Student: The target is heat shock protein 15 from Alphaproteobacteria: MQDSASQSSRPDNQHVDGQRLDKWIWCARLVKTRTLATSLVEAGKIRINGERVRKASRRVRPGDVLTGAHGGRLWVVRVIDSAERRVPPSAVAGLYENLTPGSITERIRS

The starting antibody Fv, with VH and VL each numbered sequentially, is: VH: QVQLQQSGAELVRPGTSVKISCKASGYLFIALRIGWVKQRPGHGLEWIGDIFAANGKTNYNEKFKGKATLTADTSSSTAYMQLSSLTSEDSAVYFCATRDLFGDYWGQGTTLTVSS VL: DIQMTQSSSSFSVSLGDRTTITCKASEDIDNELAWFQQKPGNAPRLLISGGFKLQTGVPSRFSGSGSGKDYTLSITSLQTEDVATYYCQQDEKRPRTFGGGTKLEIK

A model of the two together, with the target as the first chain:
């Protein structure tokens, strides 16, 4: 019965007001755990639309461009949608457009 | 790394408009937020506003609303600042600047002289 | 708007000395304060970003400190290349605002 989703998700859960940054990057599989997502945001490792973010609860909305760097990886994505739960890898394309150029992806490892 | 190259010095008459360009290279332009700064002797540095290149959304210092208009052209990786209704108080050096995850980058400055 | 005040417009300092430059905000800026160096004819250069983070390529003789409204840039063992004007900037609230600058000169 837990799968019956007693979540308080309402008809407008398309998040026109946005979803928490830490939850969103975890749901979109850009980081492995919710705790790491919160940690990275608070450490200033994520930008929304080119601005440094300190609050993990900062809202992200469709059209926002996120930049993140962690563990020698850089990613740049445009938000398409949000999810209530972490999605499988096959579904991430529904959540963001990947803007990371291949040549940039390896730059921060060296 | 990001490099910002600004258009050259301008000498213009009062009441006209000017458009200063800031061409970015070395990073994905749509991920840049380009800010603009005015510098006059005796007035230090003043933040004019910024624009996020991907969506063209702007933030303006209220002091410069109506004076400055910020735009970005993703196809040329160039941000622009138009200054309108020019007066001698607009004579200054204008900088574009951005900060990404790796550093802080400034254009070389554009000197604007507004003279009768 | 948050006003940023640098009370000294200029200092004369001897080579090798320690010096400090102060900056006061009109309200708490939660350490969201940056320090810039500017030499004549050049754009400002970021030395220290919010949270007192020394930027890559900036000598370790530069450091930032402070809290609340009161902030300090420290330069130990002053060198000739440190002659410049120094600006603080708050980035806690828009509009971002700068201090009036402090010019550092050699005696």
């Amino acid at each position: 019965m837990q799968d019956s989703a007693s979540q308080s998700s309402r008809p407008d859960n398309q998040h026109v007001d946005g979803q928490r940054l830490d939850k969103w990057i975890w749901c979109a599989r850009l980081v492995k755990t919710r705790t790491l997502a919160t940690s990275l945001v608070e450490a200033g490792k994520i930008r929304i639309n080119g601005e440094r973010v300190r609050k993990a609860s900062r809202r992200v909305r469709p059209g926002d461009v996120l930049t993140g760097a962690h563990g020698g990886r850089l990613w740049v994505v445009r938000v398409i949608d949000s999810a209530e739960r972490r999605v499988p890898p096959s579904a991430v394309a529904g959540l963001y457009e990947n803007l990371t150029p291949g040549s940039i992806t390896e730059r921060i490892r060296s | 790394q990001v490099q910002l190259q600004q258009s050259g010095a301008e000498l213009v008459r009062p009441g006209t408009s000017v458009k200063i360009s800031c061409k970015a290279s070395g990073y994905l332009f749509i991920a840049l937020r380009i800010g603009w700064v005015k510098q006059r002797p005796g007035h230090g540095l003043e933040w004019i506003g910024d624009i996020f290149a991907a969506n063209g959304k702007t933030n303006y210092n209220e002091k410069f609303k109506g004076k400055a208009t910020l735009t970005a052209d993703t196809s040329s990786s160039t941000a622009y600042m138009q200054l309108s209704s020019l007066t001698s108080e607009d004579s200054a050096v204008y900088f574009c600047a951005t900060r990404d995850l790796f550093g802080d980058y400034w254009g070389q400055g554009t000197t604007l002289t507004v003279s009768s | 708007d948050i006003q940023m005040t640098q009370s000294s417009s200029s200092f004369s300092v001897s080579l090798g000395d320690r010096t400090t430059i102060t900056c006061k905000a009109s309200e708490d800026i939660d350490n969201e304060l940056a320090w810039f160096q500017q030499k004549p004819g050049n754009a400002p250069r970021l030395l220290i970003s919010g949270g007192f983070k020394l930027q890559t390529g900036v000598p370790s003789r530069f450091s930032g400190s402070g809290s609340g409204k009161d902030y300090t840039l420290s330069i130990t063992s002053l060198q000739t290349e440190d002659v410049a004007t120094y600006y603080c900037q708050q980035d806690e609230k828009r509009p971002r605002t700068f201090g009036g600058g402090t010019k550092l000169e050699i005696k």

Tutor: All structures and outcomes here are computed rather than measured, with each effect judged by comparing how predicted interfaces score.

Student: The first mutant is VH I30→T/D100→T. I30 rests against target L99, and the backbone of D100 hydrogen-bonds to target R47. What happens?

Tutor: It is a predicted loss, so the starting design remains the current lead. T30 has no lasting contact, and T100 only grazes R47. The smaller, more polar residue at VH 30 may cover L99 poorly, but either mutation could be responsible.

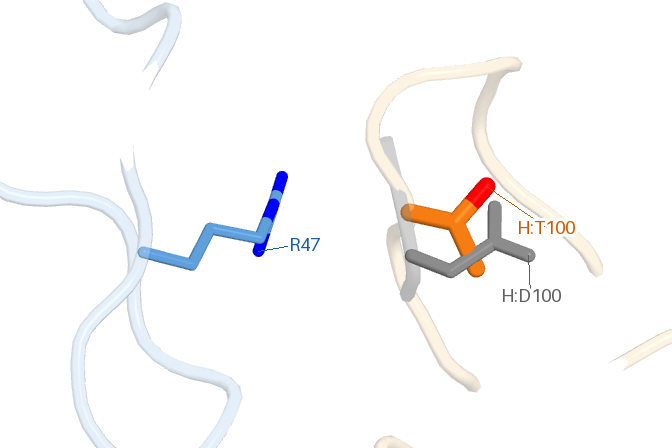
VH D100→T beside target R47, with the old side chain gray, the new one orange and the target's residues blue. In every panel, a dashed line is a polar contact in that particular model; a bond that most other predictions lack is treated as absent in the text.

Student: What about VH L28→F/R33→F? L28 touches target V76 and P101. R33 lies along target G50 and E51, forming a salt bridge to E51 and a hydrogen bond to the target N49 backbone.

Tutor: The predicted loss is large. This mutant cannot be placed reliably on the target, so its contacts are unknown. Phenylalanine supplies neither arginine's charge nor its hydrogen bonding, a plausible cause, though F28 may contribute.

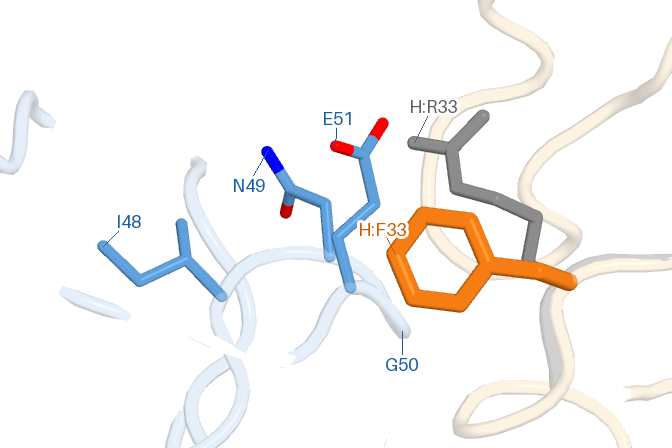
VH R33→F, overlaid on the earlier design's pose, with target I48, N49, G50 and E51.

Student: And VH D100→T/L101→N? D100 has that backbone bond to target R47, while L101 sits against target K45, R47, T67, G68 and A69.

Tutor: That brings a predicted gain and becomes the current lead. T100 keeps the backbone bond. N101 hydrogen-bonds to R47 and the K45 backbone while touching A69, although VL E32 stops resting on target R54. The amide probably satisfies polar groups that leucine could only cover, but its effect isn't separated from that of T100.

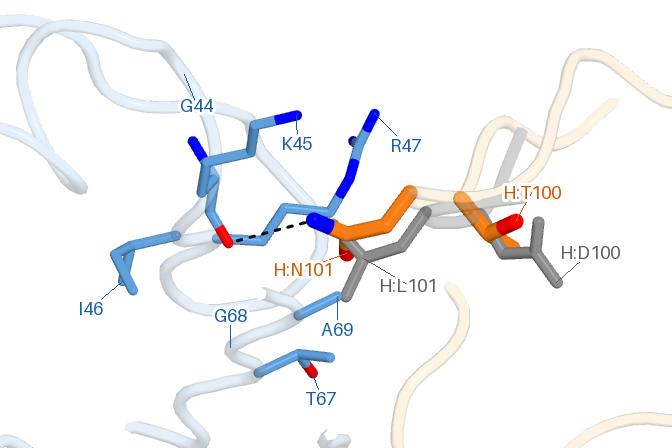
VH D100→T/L101→N with target K45, R47, T67, G68 and A69.

Student: How does VH F52→T/VL R96→H fare? F52 covers target N49, G50 and V65, and R96 just brushes target E51.

Tutor: It gives a predicted loss. T52 retains only N49, and H96 has no stable partner. VH A54 reaches V65 and VL D30 bonds to target R54, but VH R33 no longer lies against E51. Threonine may be too small to replace the ring's broad surface.

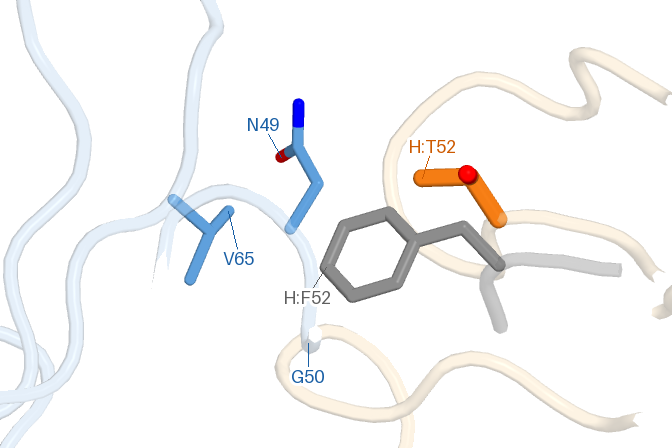
VH F52→T with target N49, G50 and V65.

Student: Next is VH L28→P/VL F52→G. In the current lead, L28 touches target V76, L99 and P101, while this F52, on VL, makes no consistent contact.

Tutor: The prediction is essentially unchanged, and neither mutation is kept. P28 meets target L74, V76 and P101, and G52 stays unengaged. Proline apparently offers comparable nonpolar surface to this patch.

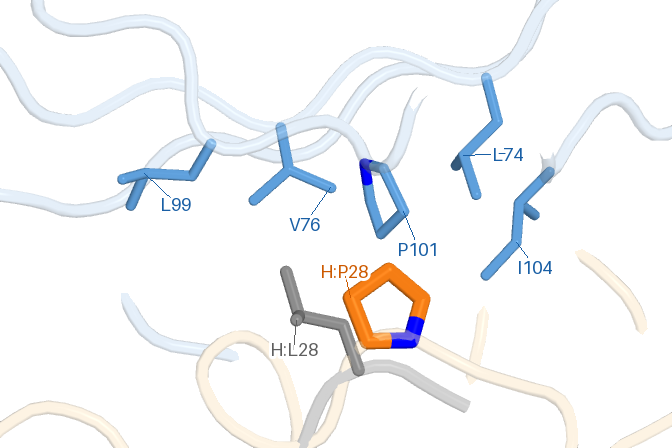
VH L28→P with target L74, V76, L99, P101 and I104.

Student: What of VH F52→Q/N101→I? F52 spans target N49, G50 and V65. N101 bonds to target R47 and the K45 backbone, and touches A69.

Tutor: A loss is predicted, and the antibody shifts position. Q52 touches N49 and hydrogen-bonds to target E51, while I101 trades the amide's bonds for contact with target T67 and L74. VH R33 also loses its bond to N49, and VH I30 moves from target L99 to V65. Removing both ring and amide probably weakens what holds the pose in place.

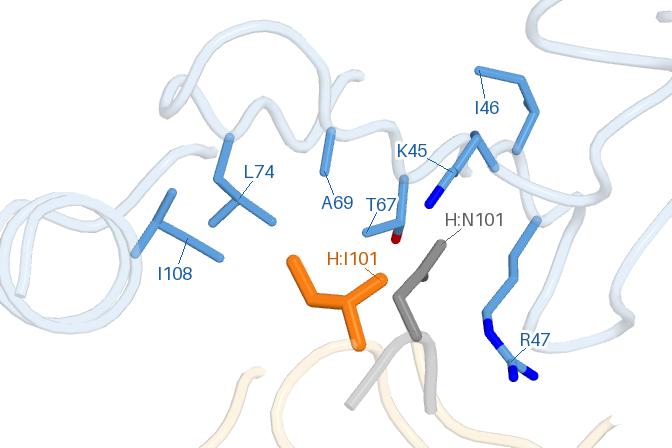
VH N101→I with target K45, R47, T67, A69 and L74.

Student: Then VH T100→D/VL R94→Y? The T100 backbone bonds to target R47, and R94 forms a salt bridge with target E51.

Tutor: This pair comes out as a predicted loss. Y94 lies against E51 and hydrogen-bonds to it, but offers no positive charge. The restored D100 hardly reaches R47, and VH R99 loses its own backbone bond there. The cost could arise at either site.

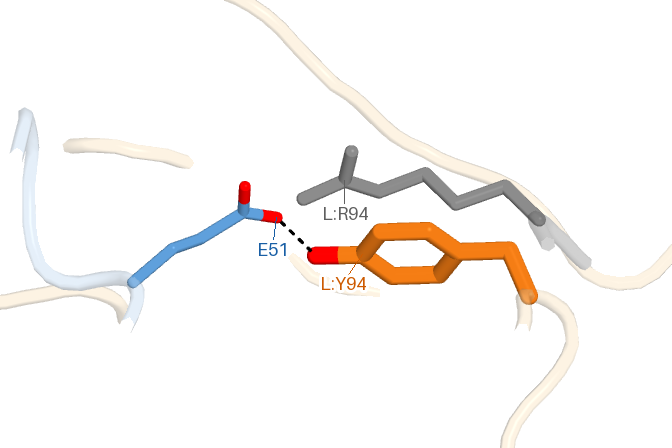
VL R94→Y with target E51.

Student: Consider VH F102→L/VL D91→E. F102 leans on target L74, and D91 has no regular contact with the target.

Tutor: Here there is a predicted gain, and both mutations join the current lead. L102 only skims L74, and E91 remains unengaged, so their own contacts don't explain it. Elsewhere, VH N101 gains target T67, VL D30 forms a salt bridge with target R54, and VH R99 approaches the like-charged target R47. VH R33 loses its salt bridge and VH T100 its backbone bond. The benefit may come indirectly, through how the loops settle.

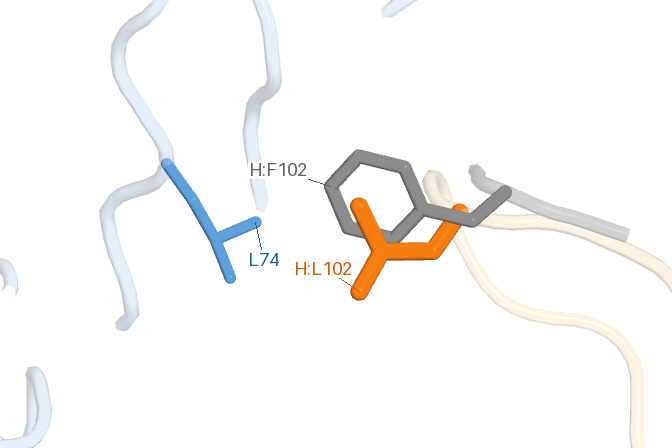
VH F102→L with target L74.

Student: What follows from VH L28→N/N101→D? L28 now rests on target L99. N101 bonds to the target K45 backbone and fits against R47, T67, G68 and A69.

Tutor: A large predicted loss. N28 hydrogen-bonds to the L99 backbone, D101 keeps only A69, and VL D30 loses its salt bridge, though VH R33 regains one. Aspartate lacks asparagine's hydrogen-bond donor, which may explain the lost K45 bond. Giving up nonpolar surface at VH 28 could add to the cost.

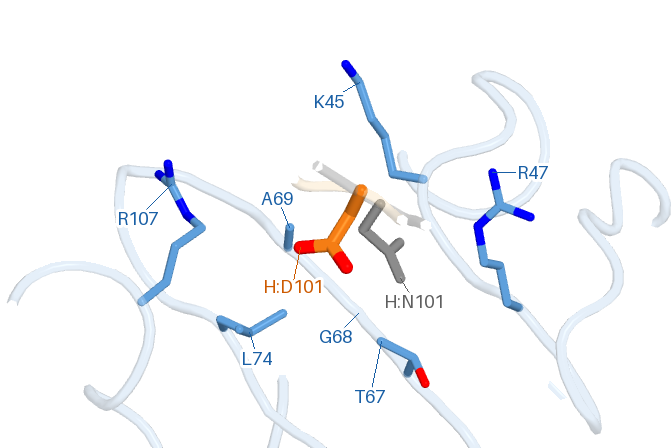
VH N101→D with target K45, R47, T67, G68 and A69.

Student: How about VH Y27→L/VL G51→A? Y27 lightly touches target T67 and L74, and G51 has no steady partner.

Tutor: The predicted result is about level, so the current lead stays. Neither new residue holds a target contact, suggesting these positions contribute little directly.

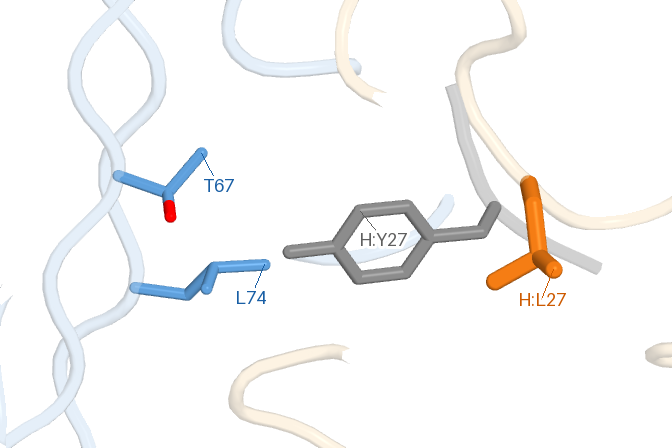
VH Y27→L with target T67 and L74.

Student: And VH R99→D/VL G51→Q? R99 lies against target R47 despite their like charges, and bonds to it through its backbone. G51 is unengaged.

Tutor: The result is a large predicted loss. D99 does form a salt bridge with R47, and Q51 grazes target R54, but the pose moves. VH N101 gives up target K45 and T67 while gaining other contacts, and VH L28 leaves target L99. Either mutation may drive the shift, and pairing opposite charges apparently cannot compensate.

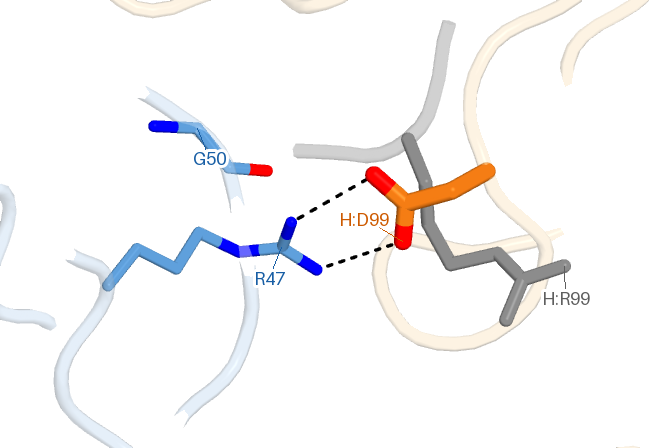
VH R99→D with target R47 and G50.

Student: What does VH N101→E/VL D30→W do? N101 holds the target K45 backbone and touches R47 and T67 through A69. D30 has a salt bridge and a backbone hydrogen bond to target R54.

Tutor: It produces a predicted loss. E101 forms a salt bridge with R47 and touches target T67, A69 and L74, but lacks the K45 bond. W30 abandons R54 for faint contact with target S4 and A5. The new charge pair probably doesn't repay the polar contacts given up.

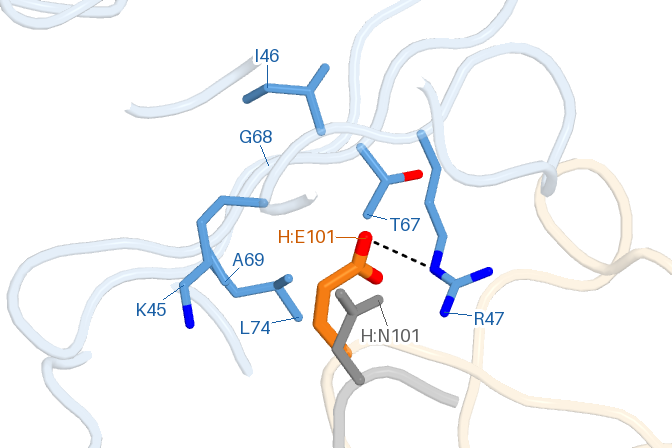
VH N101→E with target K45, R47, T67, A69 and L74.

Student: Take VH L28→W/A31→L. L28 contacts target L99, and A31 sits at the edge of contact with target G50, V65, T67 and V76.

Tutor: A large loss is predicted. W28 reaches target P101 and I104, and L31 meets V76, but the antibody is displaced. VH N55 gains hydrogen bonds to target N49 and G63, while VH R99 loses its hold on target R47. The combined bulk may not fit the earlier pose.

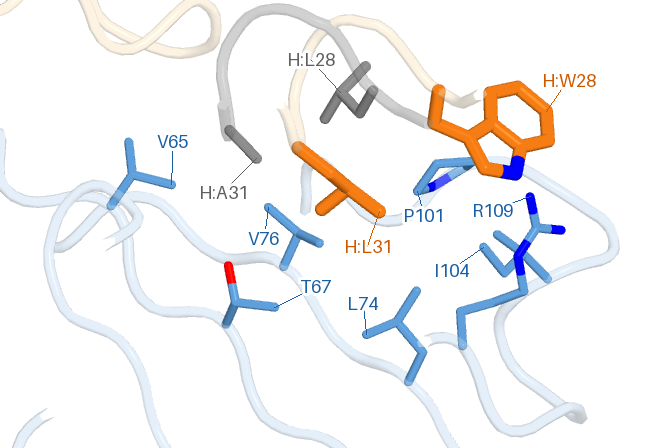
VH L28→W/A31→L with target V65, T67, V76, P101 and I104.

Student: What about VH N101→D/VL G50→S? N101 has its target K45 bond and neighboring contacts, while G50 brushes target R52.

Tutor: That is a predicted loss. S50 still only brushes R52, whereas D101 loses the amide's contacts and rests on target L74. Since little changes around the serine, aspartate is the likelier cause.

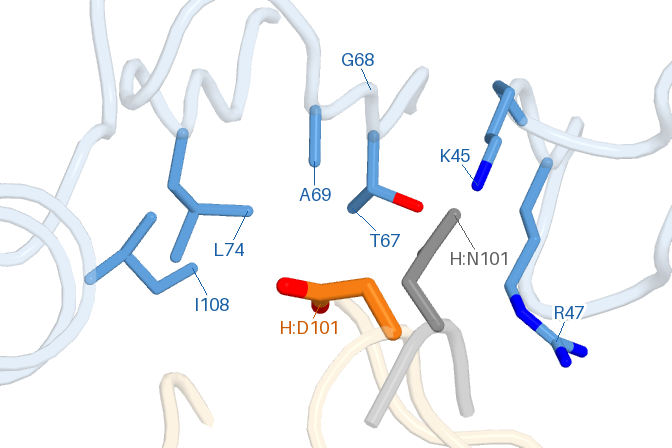
VH N101→D with target K45, R47, A69, L74 and I108.

Student: And VH I30→Y/F52→I? I30 sits on target L99, and F52 on target N49, G50 and V65.

Tutor: Together they cause a large predicted loss. Y30 makes only glancing contact with V65 and L99, and I52 keeps just N49, although VH R33 recovers its salt bridge with target E51. Both replacements offer nonpolar surface, so shape seems to matter as well.

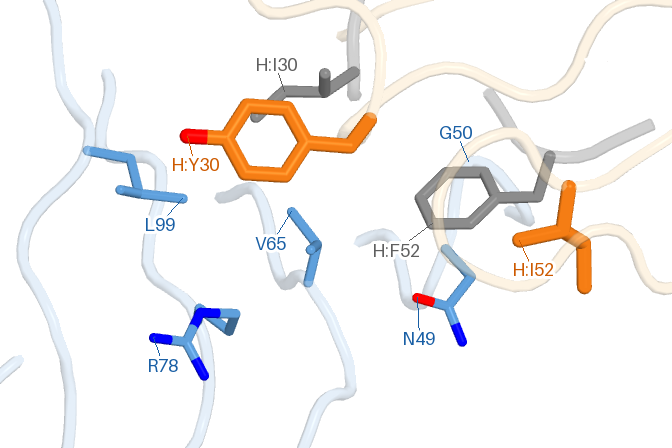
VH I30→Y/F52→I with target N49, G50, V65, R78 and L99.

Student: Which design comes out best overall?

Tutor: The one carrying VH D100→T/L101→N/F102→L and VL D91→E, a large predicted gain over the start with a confidently modelled interface: VH: QVQLQQSGAELVRPGTSVKISCKASGYLFIALRIGWVKQRPGHGLEWIGDIFAANGKTNYNEKFKGKATLTADTSSSTAYMQLSSLTSEDSAVYFCATRTNLGDYWGQGTTLTVSS VL: DIQMTQSSSSFSVSLGDRTTITCKASEDIDNELAWFQQKPGNAPRLLISGGFKLQTGVPSRFSGSGSGKDYTLSITSLQTEDVATYYCQQEEKRPRTFGGGTKLEIK

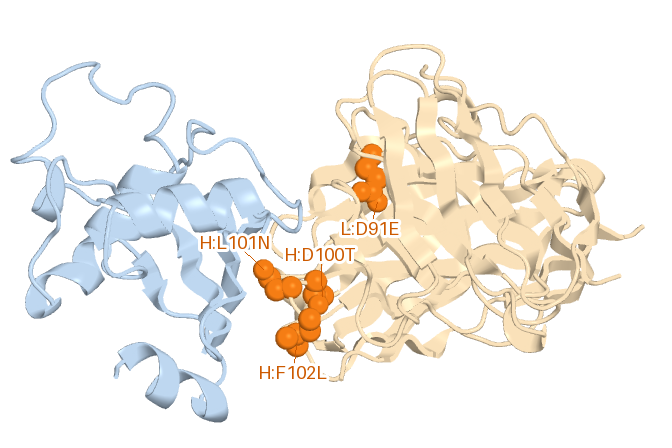
The whole final complex, with the target pale blue, the binder pale orange and side chains that differ from the start as orange spheres.

Student: So what does this target want from a binder?

Tutor: The predictions favor a neutral amide at VH 101, bonding to the target K45 backbone beside T67 through A69, and arginine at VH 99 against target R47. They favor an aromatic ring at VH 52 over target N49, G50 and V65, and modest nonpolar side chains at VH 28 and 30 near target L99. Charges complete the modelled interface: acidic VL D30 and E32 face target R54, with E32 also reaching R52, while basic VL R94 and R96 pair with target E51. VH R33 lies alongside E51 and bonds to the target N49 backbone.

They disfavor acidic or aliphatic replacements for VH N101, losing the VH 52 ring, adding bulk across VH 28 to 31, and exchanging charged contacts for aromatics. Acids placed against target R47 bring no predicted gain even when a salt bridge forms. Because the mutations come in pairs, each preference for a single position remains an inference.